Scientist: The target is a DUF7736 domain-containing protein from Enterococcus, possibly just one domain of it: MTDQEKVIFSAYTSIYISSNISAMHEYIESKIKRTLFSHELIDPEVQKEIREKVSSDYNKIDVTERKKVERALYE

The starting binder is a nanobody: DVQLVESGGGSVQAGGSLRLSCAASGRTSSIKEMAWFRQAPGKEREFVVAIMMKSGATSYADSVKGRFTISVDNAKDTVYLQMNSLKPEDTAVYYCAAVVRYSYGGGGYDYWGLGTQVTVSS

The predicted pose of the binder on its target:
Amino acid sequence: MTDQEKVIFSAYTSIYISSNISAMHEYIESKIKRTLFSHELIDPEVQKEIREKVSSDYNKIDVTERKKVERALYE
Amino acid sequence: DVQLVESGGGSVQAGGSLRLSCAASGRTSSIKEMAWFRQAPGKEREFVVAIMMKSGATSYADSVKGRFTISVDNAKDTVYLQMNSLKPEDTAVYYCAAVVRYSYGGGGYDYWGLGTQVTVSS
């Protein structure tokens, strides 16, 4: 995965594999089109909004790469 | 590192006003967001208001909207909380908090002040 794909994967799955948290925060704000505050990061409704707005970009990541990471977490 | 010092707490009758200050010192240029939380005896600490230091964007808890206003003085690295129309339910220790690095696992704040007591009598 590229660095940007790791950002997208992390934002969608809540499995945080990106080392650049600031880039991920800015990416998410660009997708939801609003400011994202720290107290909101654990809110399930906010997490759902992020998933919905990021889903198009997430689906463009190579399926094999996505499944590798998801599989590693359940083993 | 960052240090946060609250001031301006005190006692006031219901309907009154108070202005809290939070002075930040240390590596203040790294602060992305500042916030106020409060904790009443026997209750969990609750979110009150936050401000993004760069954009000035704000988020208020519903219980304080229209009564509380956050503002910032970037020249002094200080945020203020103007509290109007105070109610006995606003009685709590008020804490200033700052974010330097977002935590997506916990949604936490990196630095906290020691708090300032606000007491609202009926």

Where do they meet?

Colleague: On the target's helical residues Ile21, Ser22, Met24, His25, Ile28, Glu29, Ser38, His39 and Leu41, and loop residues Tyr16, Thr35, Leu36, Phe37 and Ile42. The binder's CDR1 and CDR2 gather around Phe37, while CDR3 reaches across Ser38, His25 and a largely hydrophobic patch. Numbering is sequential along each chain, not an antibody scheme. Every structure and outcome here comes from a computer prediction, not a measurement.

Scientist: Start with M52R/S55N in CDR2. The binder's Met52 rests against the target's Thr35 and Phe37, and Ser55 has no lasting contact. Does the pair improve binding, or is it a liability?

Colleague: It improves predicted binding, and this variant becomes the best design so far. Arg52 keeps the Thr35 contact, forms a salt bridge with the target's Glu29, and hydrogen-bonds to His25 and the Leu36 backbone. Asn55 hydrogen-bonds to Thr35. Both plausibly suit this polar edge, but neither can take the credit alone.

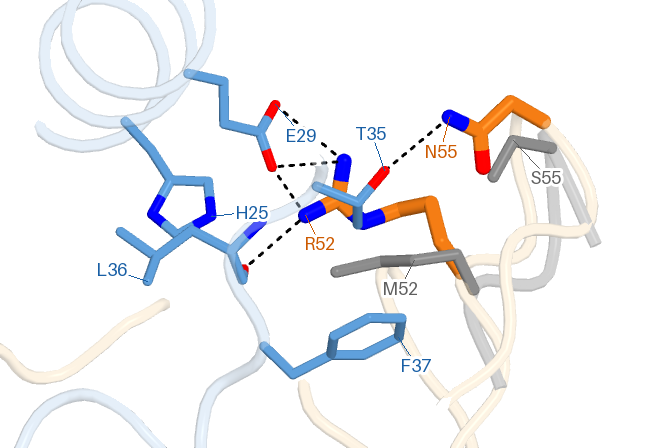
M52R/S55N near the target's His25, Glu29, Thr35, Leu36 and Phe37, with old side chains gray, new ones orange and target residues blue. Only one of the repeated predictions is pictured each time, with dashes for its possible hydrogen bonds; only those that persist from model to model count as bonds in the text.

Scientist: In CDR3, Ser103 only grazes the target's Leu41. Does S103N push affinity up or down?

Colleague: Neither direction, the model suggests, so Ser103 stays. Asparagine grazes Leu41 too, and probably has little to engage there.

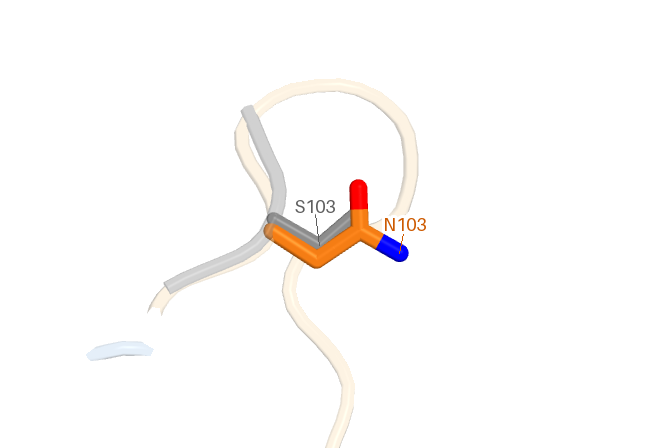
S103N, with no target residue close enough to draw.

Scientist: Take R52N/S103R/Y104G/G106D. Arg52 has the contacts you described, while Ser103 and Gly106 brush the target's Leu41 and Ile42, respectively. The binder's Tyr104 packs against Tyr16, Ile21, Met24, His25, Ile28 and Leu41, and hydrogen-bonds to His25. Upgrade or downgrade?

Colleague: A predicted downgrade, so it is set aside. Asn52 lies against Thr35 and Phe37 without arginine's polar bonds, and Arg103, Gly104 and Asp106 only skim the target. The binder's Tyr102 also loses its packing on Ser38 and Leu41, and Gly108 its bond to Ser38. Removing the ring at 104 is a likely cause, though it isn't isolated here.

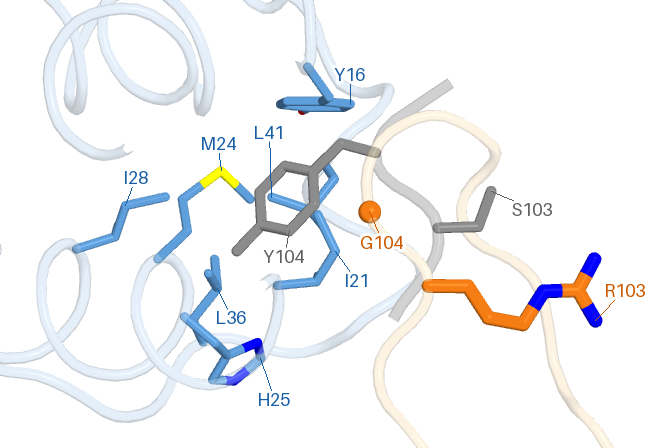
Y104G and S103R near the target's Tyr16, Ile21, Met24, His25, Ile28, Leu36 and Leu41.

Scientist: R52T alone replaces the arginine that reaches the target's His25, Glu29, Thr35 and Leu36. Before I order it, does it hurt binding?

Colleague: No, it's predicted to be essentially neutral, and Arg52 stays. Thr52 simply packs against Phe37. Meanwhile the binder's Ser59 gains a hydrogen bond to His39, and Tyr104 picks up Leu36. Those gains may compensate, or the salt bridge may be worth little, as solvent-exposed ones often are.

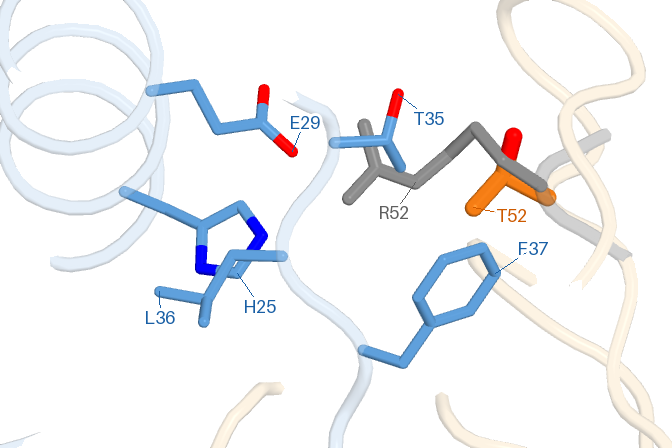
R52T near the target's His25, Glu29, Thr35, Leu36 and Phe37.

Scientist: In CDR3, Val99 grazes the target's Ser38, Tyr104 covers the hydrophobic patch, Gly106 grazes Ile42, and the Gly108 backbone bonds to Ser38. Does V99K/Y104N/G106A/G108R gain affinity?

Colleague: No, predicted affinity drops sharply, and it is discarded. The model can't place this variant reliably, so there are no new contacts to read. Losing the aromatic ring or crowding Ser38 with long, charged side chains could each contribute.

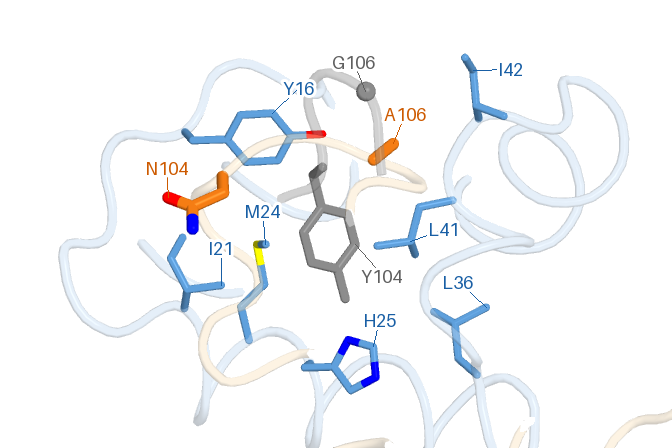
Y104N and G106A, overlaid on the earlier design's pose, near the target's Tyr16, Ile21, Met24, His25, Leu36, Leu41 and Ile42.

Scientist: Ala50 in CDR2 sits against the target's Phe37. Would A50E hurt the binder's grip?

Colleague: No, it's expected to improve it, making this the best design so far. Glu50 packs against Phe37 and Ser38 and hydrogen-bonds to both the side chain and backbone of His39. The binder's Ser59 and Tyr109 gain bonds to His39, and Val99 settles against Ser38, although Asn55 loses its Thr35 bond and Tyr102 its Ser38 contact. A carboxylate probably suits this spot because it accepts hydrogen bonds that alanine's methyl cannot.

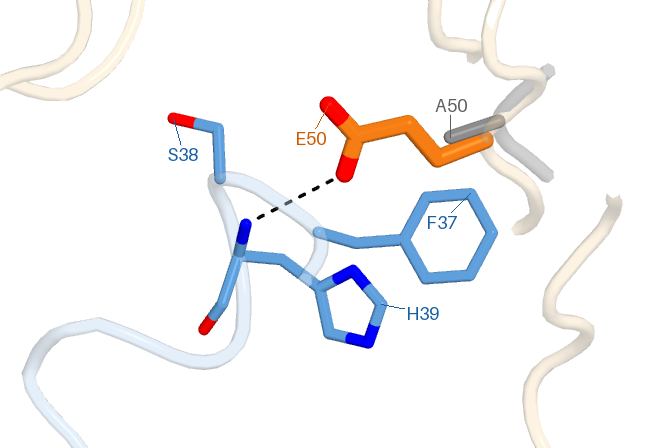
A50E near the target's Phe37, Ser38 and His39.

Scientist: With Glu50 in place, Ser103 still just brushes the target's Leu41. Is S103N now an improvement or a liability?

Colleague: Neither; it's neutral in the prediction and isn't kept. Asn103 makes the same glancing contact.

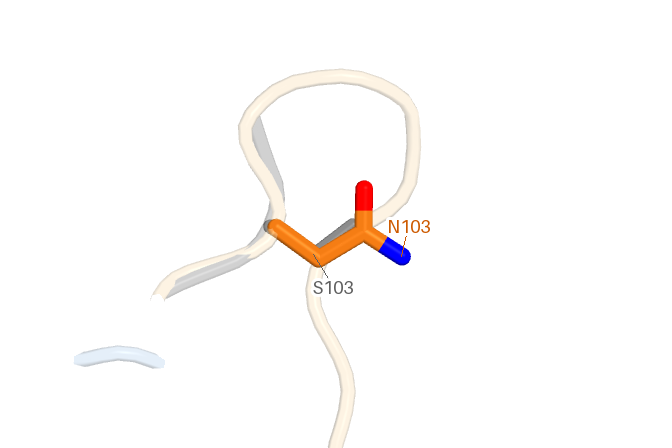
S103N in the Glu50 design, with no target residue near enough to show.

Scientist: The binder's Gly108 hydrogen-bonds through its backbone to the target's Ser38. Which way does G108K push affinity?

Colleague: Far down, by the prediction, so Gly108 stays. No trustworthy pose emerges. Glycine allows backbone shapes that other residues resist, so this particular loop sequence may be disturbed, but that is a guess.

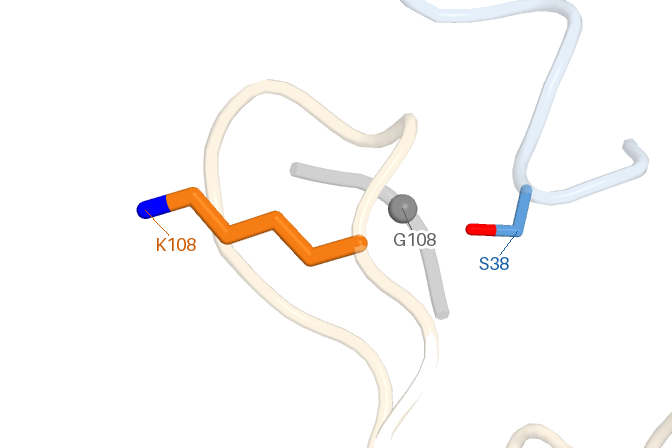
G108K beside the target's Ser38.

Scientist: And S103N/G108K together, replacing the serine by the target's Leu41 and the glycine bonded to Ser38: upgrade or downgrade?

Colleague: A sideways move in the model, and it isn't adopted. Asn103 grazes Leu41, Lys108 has no stable contact, and Val99 comes off Ser38. So lysine is tolerated at 108 alongside Asn103, and glycine can't be strictly required. The contacts don't explain the difference.

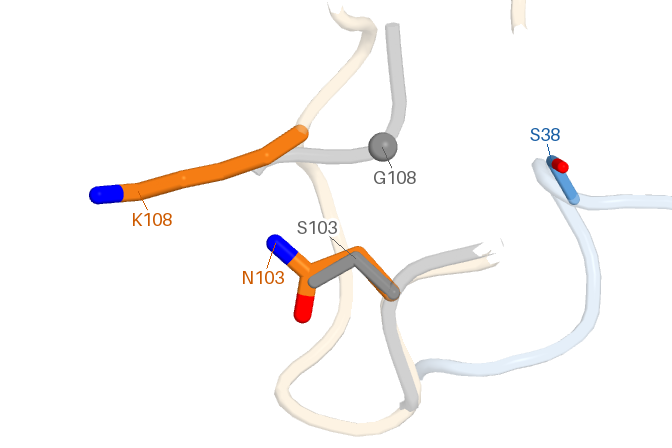
G108K and S103N with the target's Ser38.

Scientist: Y104R changes only the tyrosine that spans the target's Tyr16, Ile21, Met24, His25, Ile28 and Leu41. If I order that, does binding suffer?

Colleague: Yes, predicted binding suffers badly, and Tyr104 stays. The model finds no dependable docking. This single substitution shows that the position matters: a flexible, charged arginine is probably a poor replacement for a flat ring among mostly nonpolar side chains.

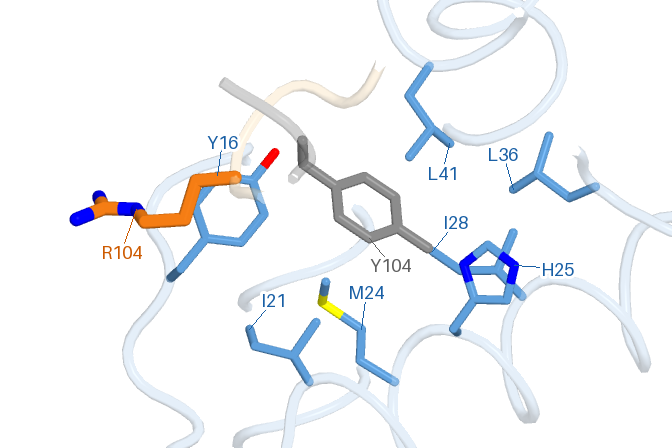
Y104R, overlaid on the earlier design's pose, near the target's Tyr16, Ile21, Met24, His25, Ile28, Leu36 and Leu41.

Scientist: Glu33 in CDR1 packs against the target's Phe37 and bonds to the Ser38 backbone. Tyr104 lies on its patch, Gly106 skims Ile42, and Gly108 bonds to Ser38. Is E33Q/Y104F/G106L/G108F a gain in affinity?

Colleague: No, it greatly reduces computed affinity and is dropped. Its placement is too uncertain to interpret. Phenylalanine keeps the ring, but with a charge removed and two glycines made bulky, we can't tell whether tyrosine's hydroxyl matters.

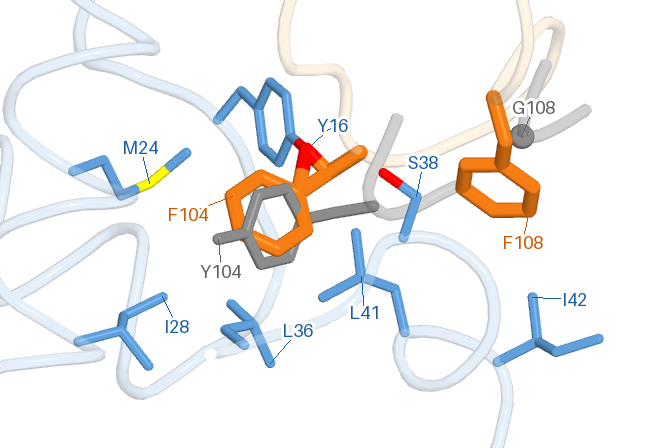
Y104F and G108F near the target's Tyr16, Met24, Ile28, Leu36, Ser38, Leu41 and Ile42.

Scientist: Y104G/G108K replaces that same tyrosine on the patch and the glycine at the target's Ser38. Would it hurt the grip?

Colleague: Yes, the modelled grip is far weaker, so it isn't kept. Gly104 makes only a backbone hydrogen bond to Tyr16, and Lys108 hardly reaches Ser38. The binder's Gly107 gains bonds to Ser38, but Val99 loses Ser38 and Tyr102 loses Leu41. Backbone bonds apparently can't replace the ring's packing, though G108K alone is also predicted to be damaging.

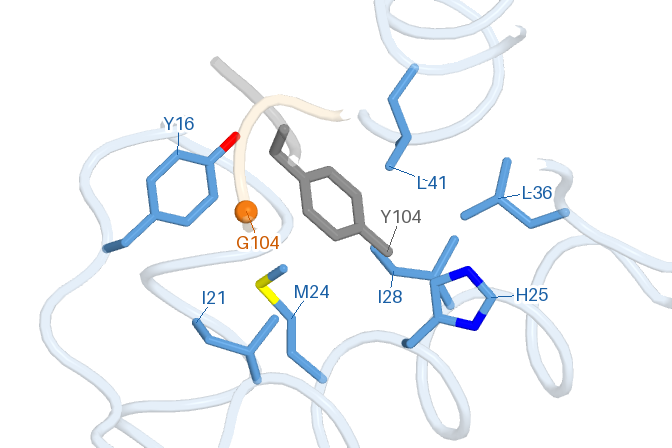
Y104G near the target's Tyr16, Ile21, Met24, His25, Ile28, Leu36 and Leu41.

Scientist: Y104H/Y109S changes the patch tyrosine along with CDR3's Tyr109, which packs against the target's Ser38 and His39 and bonds to the His39 backbone. Improvement or liability?

Colleague: A large predicted liability, and both tyrosines stay. There is no credible pose. Histidine is smaller and more polar than tyrosine, and serine lacks its reach, so either could be responsible.

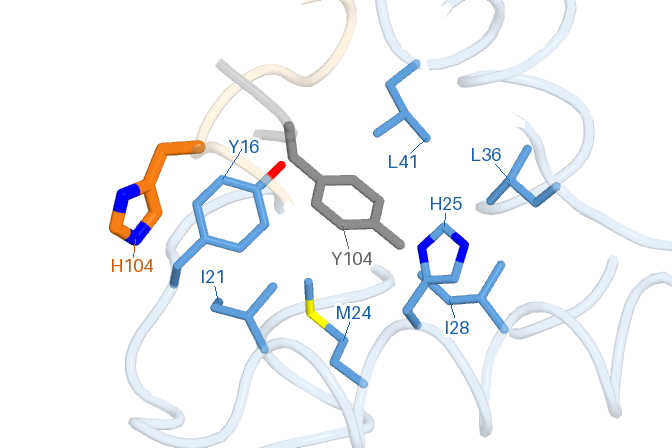
Y104H, overlaid on the earlier design's pose, near the target's Tyr16, Ile21, Met24, His25, Ile28, Leu36 and Leu41.

Scientist: Consider M53L/S103N/G105V/G108E. Met53 in CDR2 and Gly105 in CDR3 have no consistent target contact, Ser103 brushes Leu41, and Gly108 bonds to Ser38. Does affinity go up or down?

Colleague: Up, according to the model, and all four carry forward into the best design so far. Val105 packs against the target's Tyr16. Leu53 and Glu108 make no lasting contact, and Asn103 still grazes Leu41. Valine may extend the nonpolar contact beside Tyr104, but no variant isolates it. Again, a replacement at 108 is tolerated alongside Asn103.

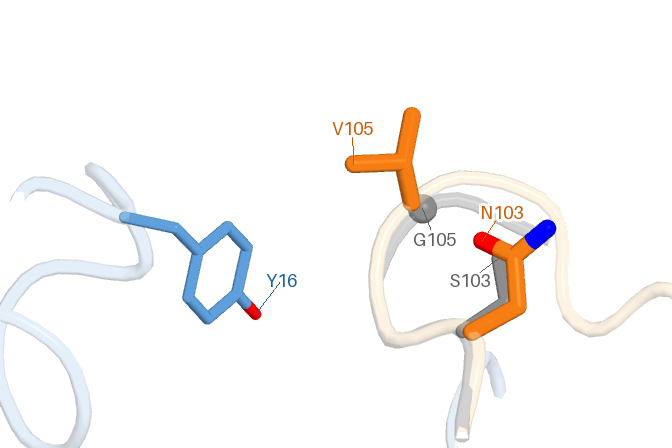
G105V and S103N with the target's Tyr16.

Scientist: Arg101 in CDR3 lightly touches the target's Ile21. Is R101Q an upgrade or a downgrade?

Colleague: Neither; predicted binding holds level, and Arg101 remains. Glutamine touches Ile21 just as lightly, suggesting the charge contributes little here.

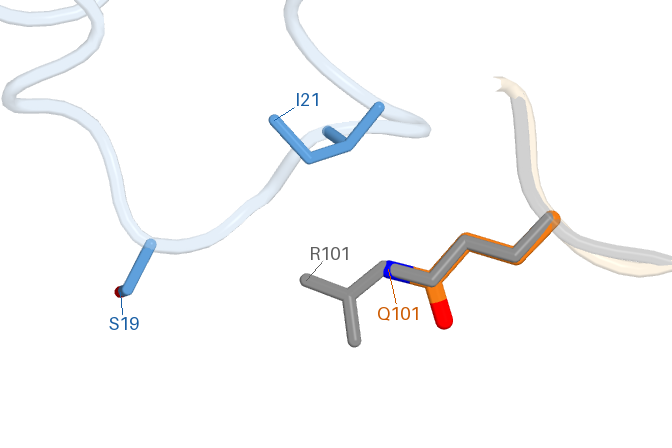
R101Q near the target's Ser19 and Ile21.

Scientist: The binder's Glu33 and Glu50 both pack against the target's Phe37, bonding to the Ser38 backbone and His39, respectively. Before E33L/E50S goes on the order sheet, does it hurt binding?

Colleague: Yes, severely in the prediction, so both glutamates stay. The model can't settle on a pose. Leucine's side chain can't accept hydrogen bonds and serine is probably too short to reach His39, though their effects can't be separated.

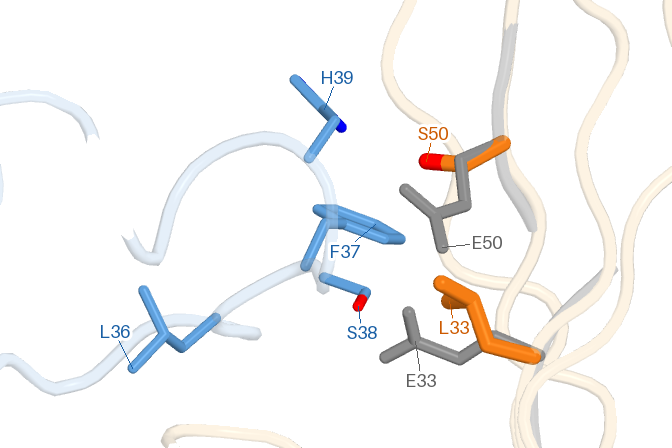
E50S and E33L, overlaid on the earlier design's pose, near the target's Leu36, Phe37, Ser38 and His39.

Scientist: Which design comes out best overall?

Colleague: The one carrying A50E/M52R/M53L/S55N/S103N/G105V/G108E: DVQLVESGGGSVQAGGSLRLSCAASGRTSSIKEMAWFRQAPGKEREFVVEIRLKNGATSYADSVKGRFTISVDNAKDTVYLQMNSLKPEDTAVYYCAAVVRYNYVGGEYDYWGLGTQVTVSS

It is predicted to bind far better than the starting nanobody, with a confidently modelled interface in which Asn55 again bonds to the target's Thr35.

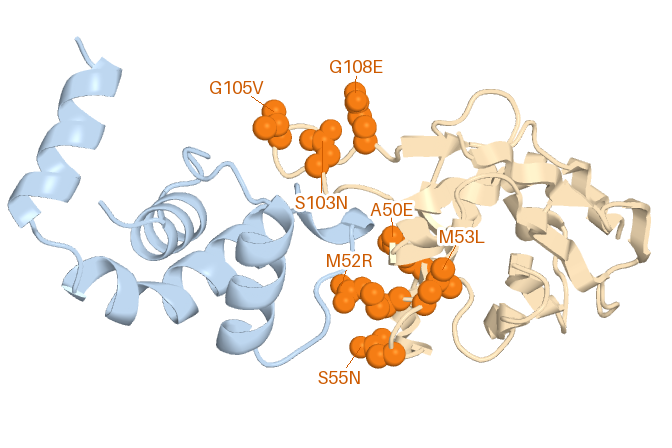
The whole final complex, with the target pale blue, the binder pale orange and side chains that differ from the start as orange spheres.

Scientist: So what does this target want from a binder?

Colleague: The predictions favor tyrosine at binder position 104, covering the target's hydrophobic patch and bonding to His25, flanked by Tyr102 on His25 and Leu41 and perhaps helped by valine at 105 on Tyr16. They also favor hydrogen-bond acceptors facing the target's Ser38 and His39: Glu50, the clearest single gain, together with Glu33. Around them, the binder's Phe47, Ser59 and Tyr109 meet His39.

Position 52 accepts arginine or threonine, and 101 and 103 tolerate the polar swaps tried. The predictions argue against replacing Tyr104, especially with arginine, and against removing both glutamates at 33 and 50. Replacing Gly108 calls for caution, since it is tolerated only in variants that also carry Asn103.